Interviewer: The target is 30S ribosomal protein S24e from Bacteroidota, or possibly one domain of it: MKKESKILTLHPEGKKGVNISLTRYEQIKKFIIDTVRTKKEISFGALADLAVSKLTGKFDGKVTWYIVTVKLDLEARRMIERIPGTSPHQLRIPAKKPTDPKK

The starting design is an 82-residue minibinder: QASQVSAARLAKIIKLIEEGIEPAAEAIERLSDEQLDYVAEYFKKNDSEYAVDYIRAFLLYLAQNARSPERKRLLRSLLSML

A model of the two together, with the target as the first chain:
């Protein structure tokens, strides 16, 4: 019996996630993180366009759907964030550097 | 024939989009151009930031798979609105 590892994605608003292949999740997660880090900031539309351009033919699945699903999961996990005040929203890697904790 | 959009029917499709259910892409594919415009305006007007991501991705998917250049251009126009 073949067993595929799966992951239940999170949603920033606490809605039901989607149970997807862990292998596919990790592929899309890596793509998103690498792209957002390299671009410093990127709109979601541009991220999705790049995903289609680079992953078509390499990824087994509907690239645009997986991009949204995993992107929302990463936002919920605080691994990427929306840059405040941007429209359409821009994405960046959260700054995790310690700030001086003041009282 | 003429679009027979009911707000209740579109509200169900909008909820599917918000849930990120993969079959929502098929439901969106069956929408007329008028219905797509209504859905796009709904998400733009209602400040549903996370659900807008789904509608943008679904419109992009539709545009990439559209067989008609006219439909592809319309879908891209809707994308630029969001």
């Amino acid at each position: 019996m073949k067993k595929e590892s799966k992951i239940l994605t999170l949603h920033p608003e606490g809605k039901k996630g989607v149970n997807i292949s862990l292998t596919r999740y990790e592929q899309i997660k890596k793509f998103i993180i690498d792209t957002v880090r390299t671009k410093k900031e990127i709109s979601f539309g541009a991220l999705a366009d790049l995903a289609v351009s680079k992953l078509t033919g390499k990824f087994d699945g509907k690239v645009t759907w997986y991009i949204v699903t995993v992107k929302l999961d990463l936002e919920a996990r605080r691994m990427i964030e929306r840059i405040p005040g941007t429209s359409p929203h821009q994405l960046r890697i959260p700054a995790k550097k310690p700030t001086d904790p003041k009282k | 024939q003429a679009s027979q959009v009911s707000a209740a029917r579109l509200a169900k499709i909008i909820k599917l989009i918000e849930e990120g259910i993969e079959p929502a892409a098929e439901a969106i594919e069956r929408l007329s151009d008028e219905q797509l415009d209504y859905v796009a305006e709904y998400f733009k007007k209602n400040d549903s930031e996370y659900a807008v991501d789904y509608i943008r991705a679904f419109l992009l998917y539709l545009a990439q798979n559209a067989r008609s250049p006219e439909r592809k251009r319309l879908l891209r126009s809707l994308l630029s609105m969001l």

Where do they meet?

Designer: On a largely helical face of the target, with hydrophobic Phe44, Trp65, Val68 and Leu72 near positively charged Lys62, Lys71 and Arg82. The binder's fourth helix supplies most of the contacts. All structures and binding changes here are computed predictions, with nothing measured at the bench.

Interviewer: What happens with the binder's glutamate 49 to leucine and phenylalanine 58 to methionine?

Designer: Glu49, in a loop, makes a salt bridge and a backbone hydrogen bond with the target's Arg82, while Phe58 rests on the target's Trp65. This design is expected to be a weaker binder. It has no reliable placement, but leucine cannot form that salt bridge, which may contribute.

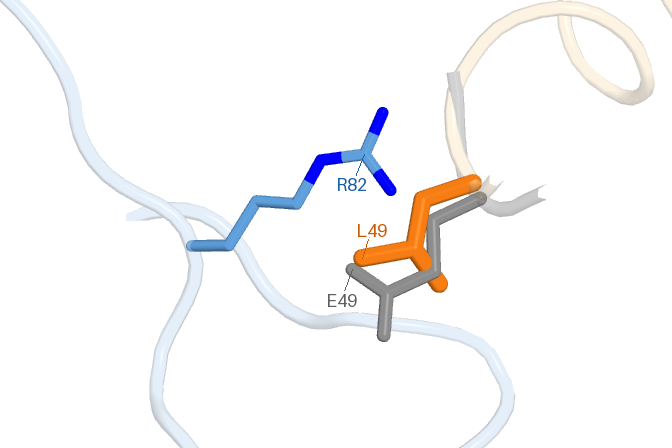
Glutamate 49 to leucine near the target's Arg82, with the old side chain gray, the new one orange and target residues blue. In every panel, a dashed line is a polar contact in that particular model; the discussion ignores those that don't recur across predictions.

Interviewer: And glutamate 22 to valine, tyrosine 50 to asparagine and leucine 82 to tryptophan?

Designer: On the target, Glu22 touches Trp65, Tyr50 lies against His11, Pro12, Glu13, Leu72 and Arg82, and Leu82 grazes Pro88. The edits are predicted to destabilize the complex. The pose is uncertain, though asparagine seems too small to cover what the tyrosine ring does.

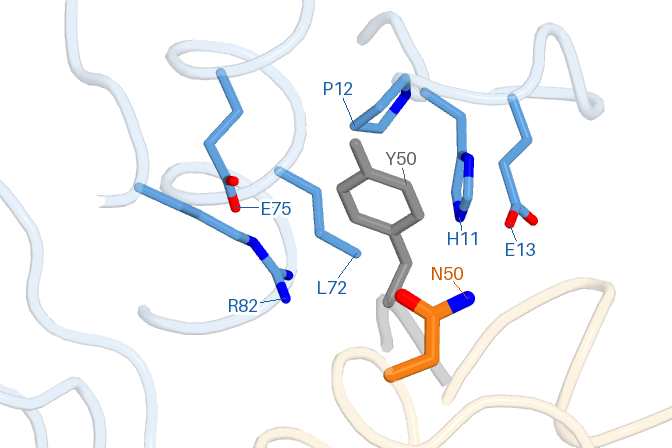
Tyrosine 50 to asparagine, overlaid on the earlier pose, with the target's His11, Pro12, Glu13 and Leu72.

Interviewer: How about glutamate 18 to asparagine, glutamate 49 to arginine and arginine 56 to glutamine?

Designer: Glu18 brushes the target's Lys15, Glu49 pairs with its Arg82, and Arg56 has no lasting partner. A weaker binder is expected, so the starting design remains the current lead. No clear pose emerges, but arginine facing arginine could turn attraction into repulsion.

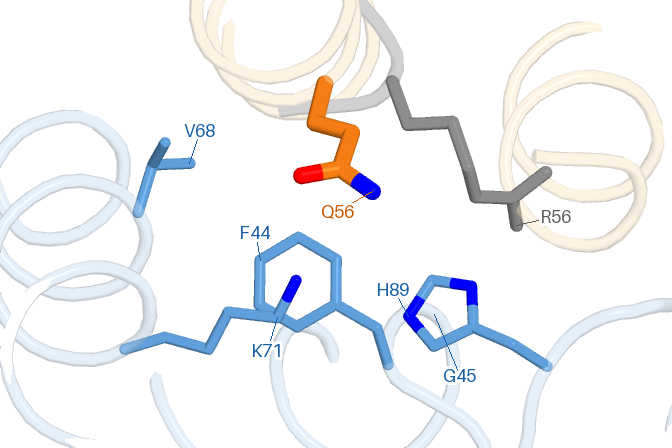
Arginine 56 to glutamine, with the target's Phe44, Lys71 and His89.

Interviewer: What about alanine 25 to valine, aspartate 53 to glutamate and leucine 60 to isoleucine?

Designer: Ala25, in the second helix, has no regular contact. Asp53 touches the target's Phe44 and bridges to its Lys71 and Arg82, close to the like-charged Glu75. Leu60 meets the target's Thr64. Together the edits are predicted to stabilize the complex, and this becomes the current lead.

Val25 now reaches the target's Trp65, and Ile60 sits on its Gly45, Ala48 and Asp49. Glu53 keeps Phe44 and Lys71, loses the Arg82 bridge, and adds Val68 and a hydrogen bond to His89. Fuller packing probably helps, though no single edit can take the credit.

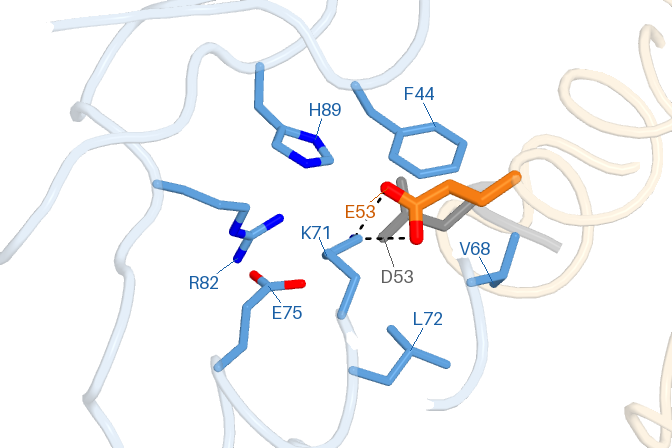
Aspartate 53 to glutamate among the target's Phe44, Val68, Lys71, Arg82 and His89.

Interviewer: From there, what of glycine 20 to valine, isoleucine 21 to phenylalanine and tyrosine 61 to phenylalanine?

Designer: Gly20's backbone hydrogen-bonds to the target's Trp65, which Ile21 only skims. Tyr61 now leans on the target's Val52 and Thr64. This is expected to be a much weaker binder, with no dependable pose. Bulkier loop residues might disturb the backbone bond, or the tyrosine hydroxyl might matter.

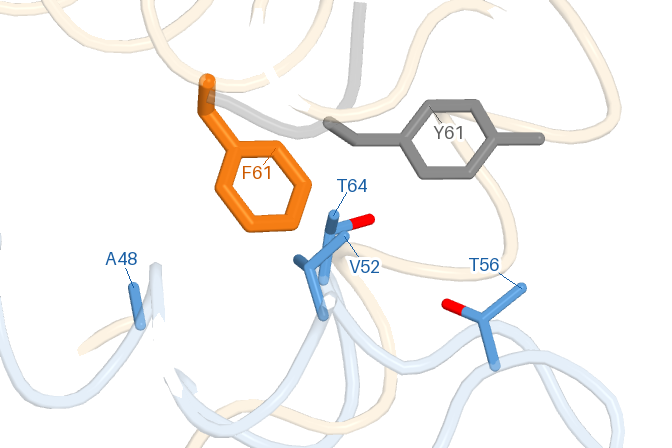
Tyrosine 61 to phenylalanine, superimposed on the earlier pose, near the target's Val52 and Thr64.

Interviewer: Suppose we take valine 25 to aspartate, tyrosine 50 to lysine and glutamate 53 to methionine?

Designer: Val25 covers the target's Trp65, Tyr50 its His11 loop and Leu72, and Glu53 pairs with its Lys71. The prediction is a strongly destabilized complex. The geometry is unresolved, but putting charges on two packing positions while removing a salt bridge is plausibly costly.

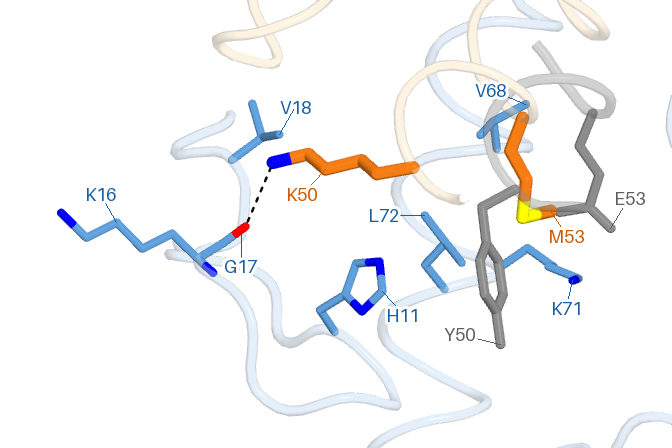
Glutamate 53 to methionine and tyrosine 50 to lysine, with the target's His11, Val68, Lys71 and Leu72.

Interviewer: And alanine 57 to serine with phenylalanine 58 to methionine?

Designer: Both residues touch the target's Thr64 in the current lead, and Ala57 also meets its Phe44. The pair is expected to make a weaker binder. Ser57 keeps Phe44 and hydrogen-bonds to Thr64's backbone, while Met58 hardly reaches Thr64. The new bond may not repay the cost of burying a hydroxyl.

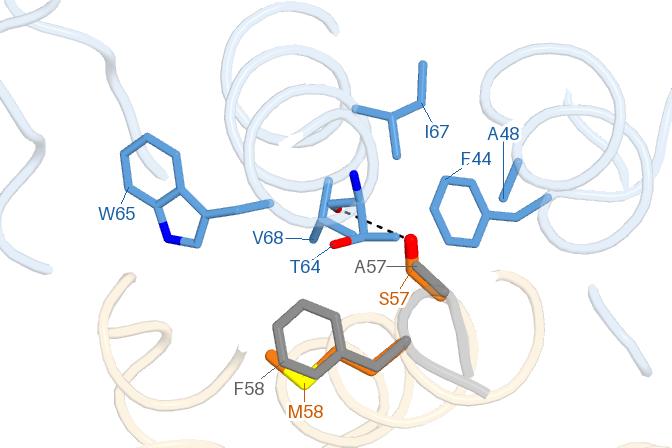
Alanine 57 to serine and phenylalanine 58 to methionine, near the target's Phe44, Thr64 and Trp65.

Interviewer: What do glutamate 53 to isoleucine and tyrosine 61 to lysine do?

Designer: Glu53 engages the target's Phe44, Val68, Lys71 and His89, and Tyr61 its Val52 and Thr64. These edits are predicted to destabilize the complex severely. The binder cannot be placed with confidence, but losing both a charge pair and a ring's packing could explain it.

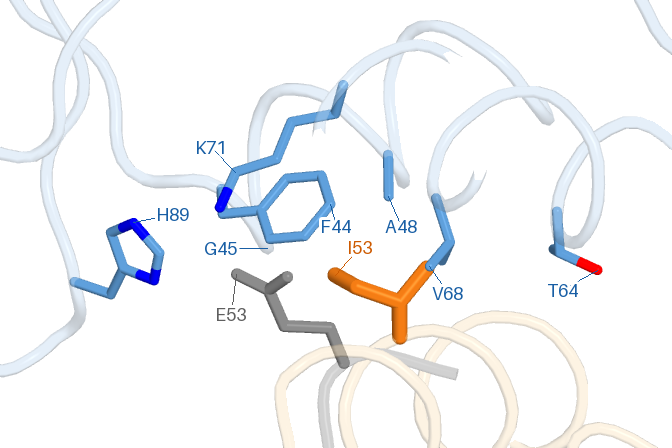
Glutamate 53 to isoleucine, with the target's Phe44, Val68, Lys71 and His89.

Interviewer: How does valine 25 to alanine fare with phenylalanine 58 to methionine?

Designer: Val25 contacts the target's Trp65, and Phe58 its Thr64. We expect a weaker binder. Ala25 still touches Trp65 and adds the target's Lys62, while Met58 has no persistent contact. Alanine may cover the tryptophan less fully, but methionine's share is unknown.

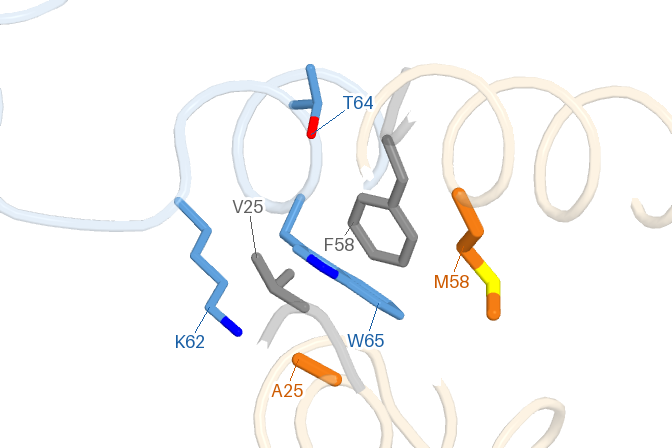
Valine 25 to alanine and phenylalanine 58 to methionine, beside the target's Lys62, Thr64 and Trp65.

Interviewer: And valine 25 to threonine with phenylalanine 58 to leucine?

Designer: The same Trp65 and Thr64 contacts are involved. This design is predicted to destabilize the complex. Thr25 trades Trp65 for a hydrogen bond to the target's Lys62, and Leu58 loses steady contact. The binder's Glu22 gains Lys62 and its Pro23 gains Trp65, but Ile60, Tyr61 and Gln64 lose contacts with the target's Gly45, Thr64 and Asp49, respectively. That suggests a shift at the fourth helix's expense.

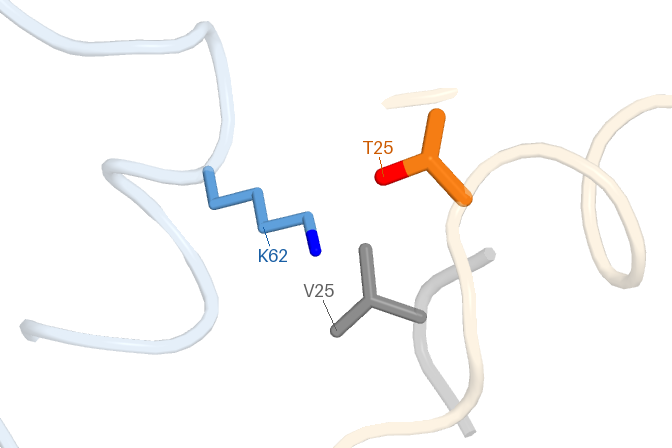
Valine 25 to threonine near the target's Lys62, with the old binder laid onto the new pose.

Interviewer: What about valine 25 to tryptophan and tyrosine 50 to histidine?

Designer: Val25 sits against the target's Trp65, and Tyr50 spans its His11, Pro12, Glu13 and Leu72. A far weaker binder is expected. With no trustworthy pose, I can only suggest that tryptophan crowds its spot or that histidine's smaller, more polar ring replaces tyrosine poorly.

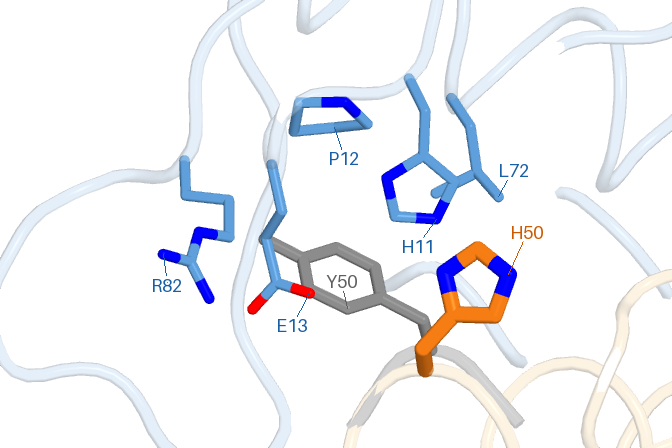
Tyrosine 50 to histidine, placed on the earlier pose, with the target's His11, Pro12, Glu13 and Leu72.

Interviewer: Then alanine 57 to valine and phenylalanine 58 to tryptophan?

Designer: Ala57 nestles against the target's Phe44 and Thr64, with Phe58 also on Thr64. The edits are predicted to destabilize the complex greatly, leaving its arrangement uncertain. Both add bulk where the helix may have little room.

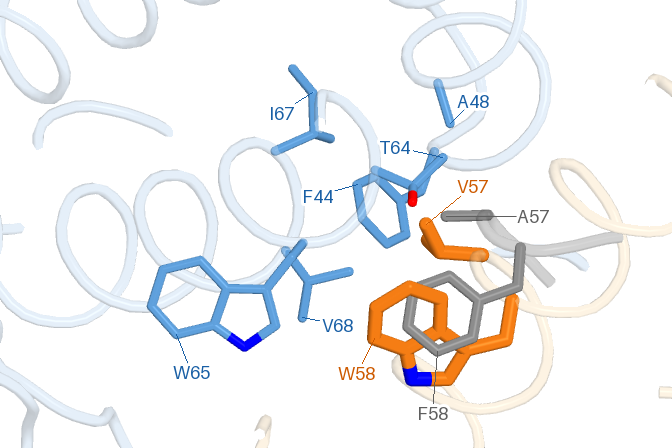
Alanine 57 to valine and phenylalanine 58 to tryptophan, near the target's Phe44, Thr64 and Trp65.

Interviewer: How about glutamate 49 to arginine, tyrosine 54 to lysine and isoleucine 60 to valine?

Designer: On the target, Glu49 pairs with Arg82, Tyr54 covers Trp65 and Val68 and hydrogen-bonds to Thr69, and Ile60 meets Gly45, Ala48 and Asp49. The design is expected to be a much weaker binder. No pose is convincing, but added positive charge and reduced packing probably suit this face badly.

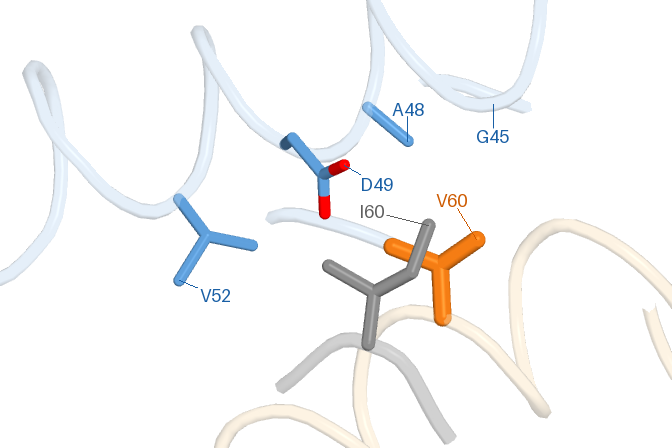
Isoleucine 60 to valine, with the target's Gly45, Ala48 and Asp49.

Interviewer: And valine 25 to lysine, glutamate 26 to alanine and tyrosine 54 to phenylalanine?

Designer: Val25 and Tyr54 both touch the target's Trp65, Tyr54 bonds to its Thr69, and Glu26 just reaches its Lys62. Heavy destabilization of the complex is predicted, with no settled pose. Phenylalanine lacks the hydroxyl for Thr69, and the other edits could make the approach to Lys62 less favorable.

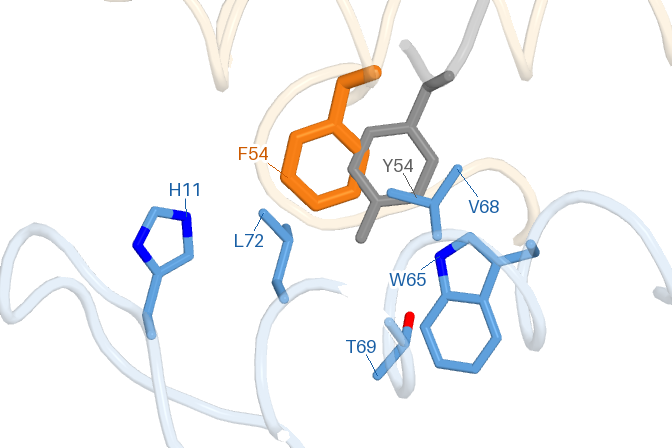
Tyrosine 54 to phenylalanine beside the target's Trp65, Val68 and Thr69.

Interviewer: What follows from glutamate 53 to proline and glutamine 64 to lysine?

Designer: Glu53 holds the target's Lys71 and His89. Gln64 hydrogen-bonds to the side chain and backbone of the target's Asp49 and touches its Val52. This should be a far weaker binder, by prediction. Its position is unclear, but proline removes the charge and tends to disrupt helices, and lysine may not reproduce glutamine's bonds.

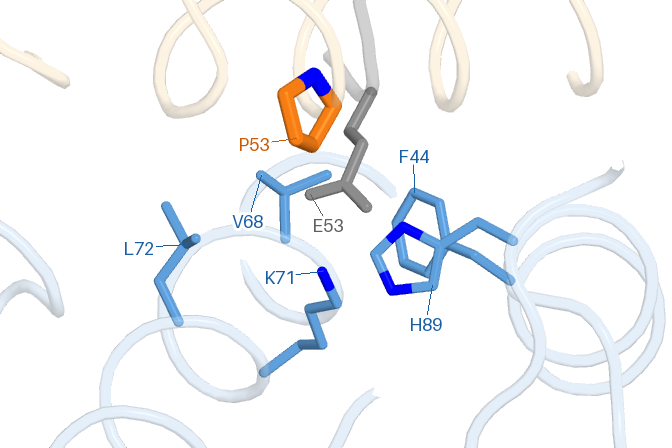
Glutamate 53 to proline, with the target's Phe44, Val68, Lys71 and His89.

Interviewer: What about glutamate 26 to aspartate and phenylalanine 58 to asparagine?

Designer: Glu26 makes glancing contact with the target's Lys62, and Phe58 rests on its Thr64. This design is expected to be a much stronger binder and becomes the current lead. Asp26 settles against Lys62, while Asn58 scarcely touches Thr64. A closer acid may suit the lysine, but these contacts don't explain so large a gain, and neither edit is seen alone.

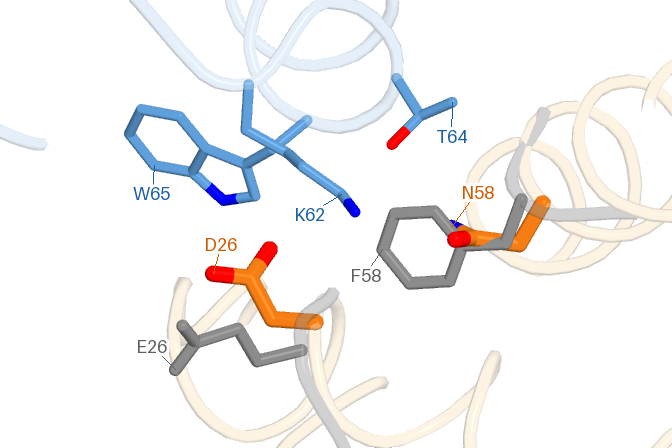
Glutamate 26 to aspartate and phenylalanine 58 to asparagine, with the target's Lys62, Thr64 and Trp65.

Interviewer: On that design, what of glutamate 29 to phenylalanine, tyrosine 50 to lysine and alanine 57 to phenylalanine?

Designer: Glu29 forms a salt bridge with the target's Lys62, Tyr50 reaches from its His11 loop to Leu72 and Arg82, and Ala57 meets its Phe44 and Thr64. The edits are predicted to destabilize the complex sharply. Without a credible pose, the lost bridge, lost tyrosine and crowding at 57 are all candidates.

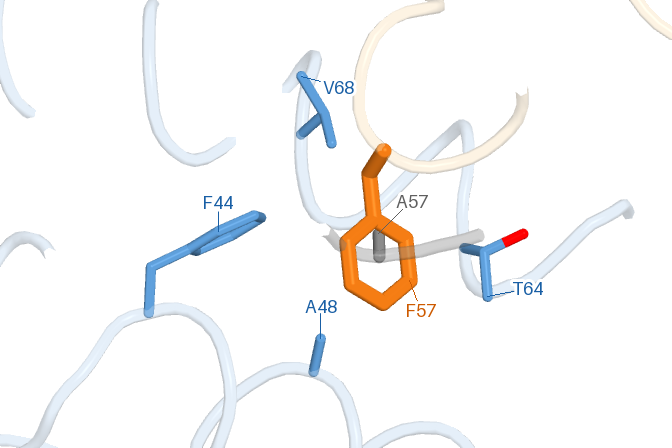
Alanine 57 to phenylalanine among the target's Phe44, Ala48, Thr64 and Val68.

Interviewer: And glutamate 29 to leucine, tyrosine 50 to aspartate and glutamine 64 to lysine?

Designer: Glu29 and Tyr50 have those same partners, and Gln64 now hydrogen-bonds to the target's Ser53 as well as its Asp49. A much weaker binder is expected, with no well-defined docking. Swapping tyrosine for an acid fares poorly here, as swapping it for a base does, hinting that the ring matters, though other edits accompany each swap.

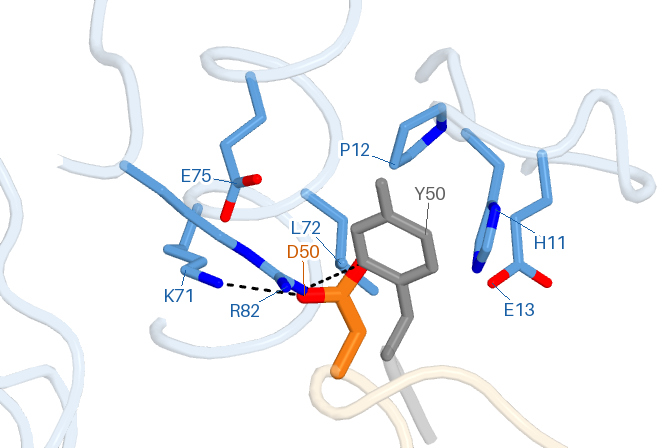
Tyrosine 50 to aspartate near the target's His11, Glu13, Leu72 and Arg82.

Interviewer: What happens with glycine 20 to glutamate and aspartate 26 to histidine?

Designer: Gly20's backbone bonds to the target's Trp65, and Asp26 lies against its Lys62. The pair is predicted to destabilize the complex. Glu20 keeps the backbone bond and adds a hydrogen bond to the target's His11 and a salt bridge to its Lys15. His26 loses regular contact, though, and while the binder's Val25 picks up Lys62, its Ala57 leaves the target's Phe44. Those losses may outweigh the new bonds.

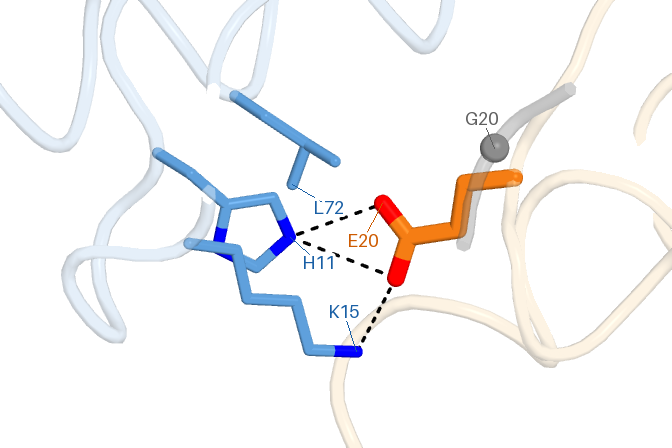
Glycine 20 to glutamate, with the target's His11, Lys15 and Leu72.

Interviewer: Which design comes out best overall?

Designer: The one carrying alanine 25 to valine, glutamate 26 to aspartate, aspartate 53 to glutamate, phenylalanine 58 to asparagine and leucine 60 to isoleucine. It is expected to be a much stronger binder than the start, and its interface is confidently modelled.

Its sequence is: QASQVSAARLAKIIKLIEEGIEPAVDAIERLSDEQLDYVAEYFKKNDSEYAVEYIRANLIYLAQNARSPERKRLLRSLLSML

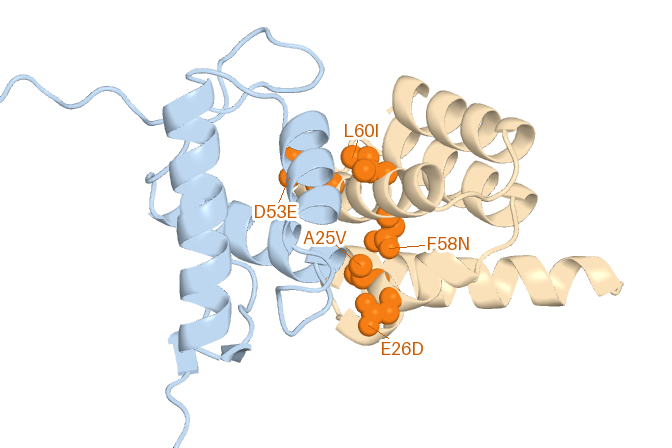
The whole final complex, with the target pale blue, the binder pale orange and the side chains that differ from the start as orange spheres.

Interviewer: So what does this target want from a binder?

Designer: The predictions favor close packing along the fourth helix: Tyr50 on the target's His11 loop and Leu72, Tyr54 on its Trp65 and Val68 with a hydroxyl for Thr69, small Ala57 against its Phe44, Ile60 on its Gly45 and Ala48, and Tyr61 on its Val52. The binder's Val25 and Gly20 backbone flank the target's Trp65, and Gln64 bonds to the target's Asp49 and Ser53.

They also favor acids facing the target's positive charges: Asp26 and Glu29 for Lys62, Glu49 for Arg82, and Glu53 for Lys71 and Arg82. Position 58 can be polar, at least as asparagine alongside Asp26.

Since the edits always come in groups, each preference is an inference, but the predictions argue against removing those acids, replacing the tyrosines, enlarging Ala57, or adding polar bonds at the expense of the helix's packing.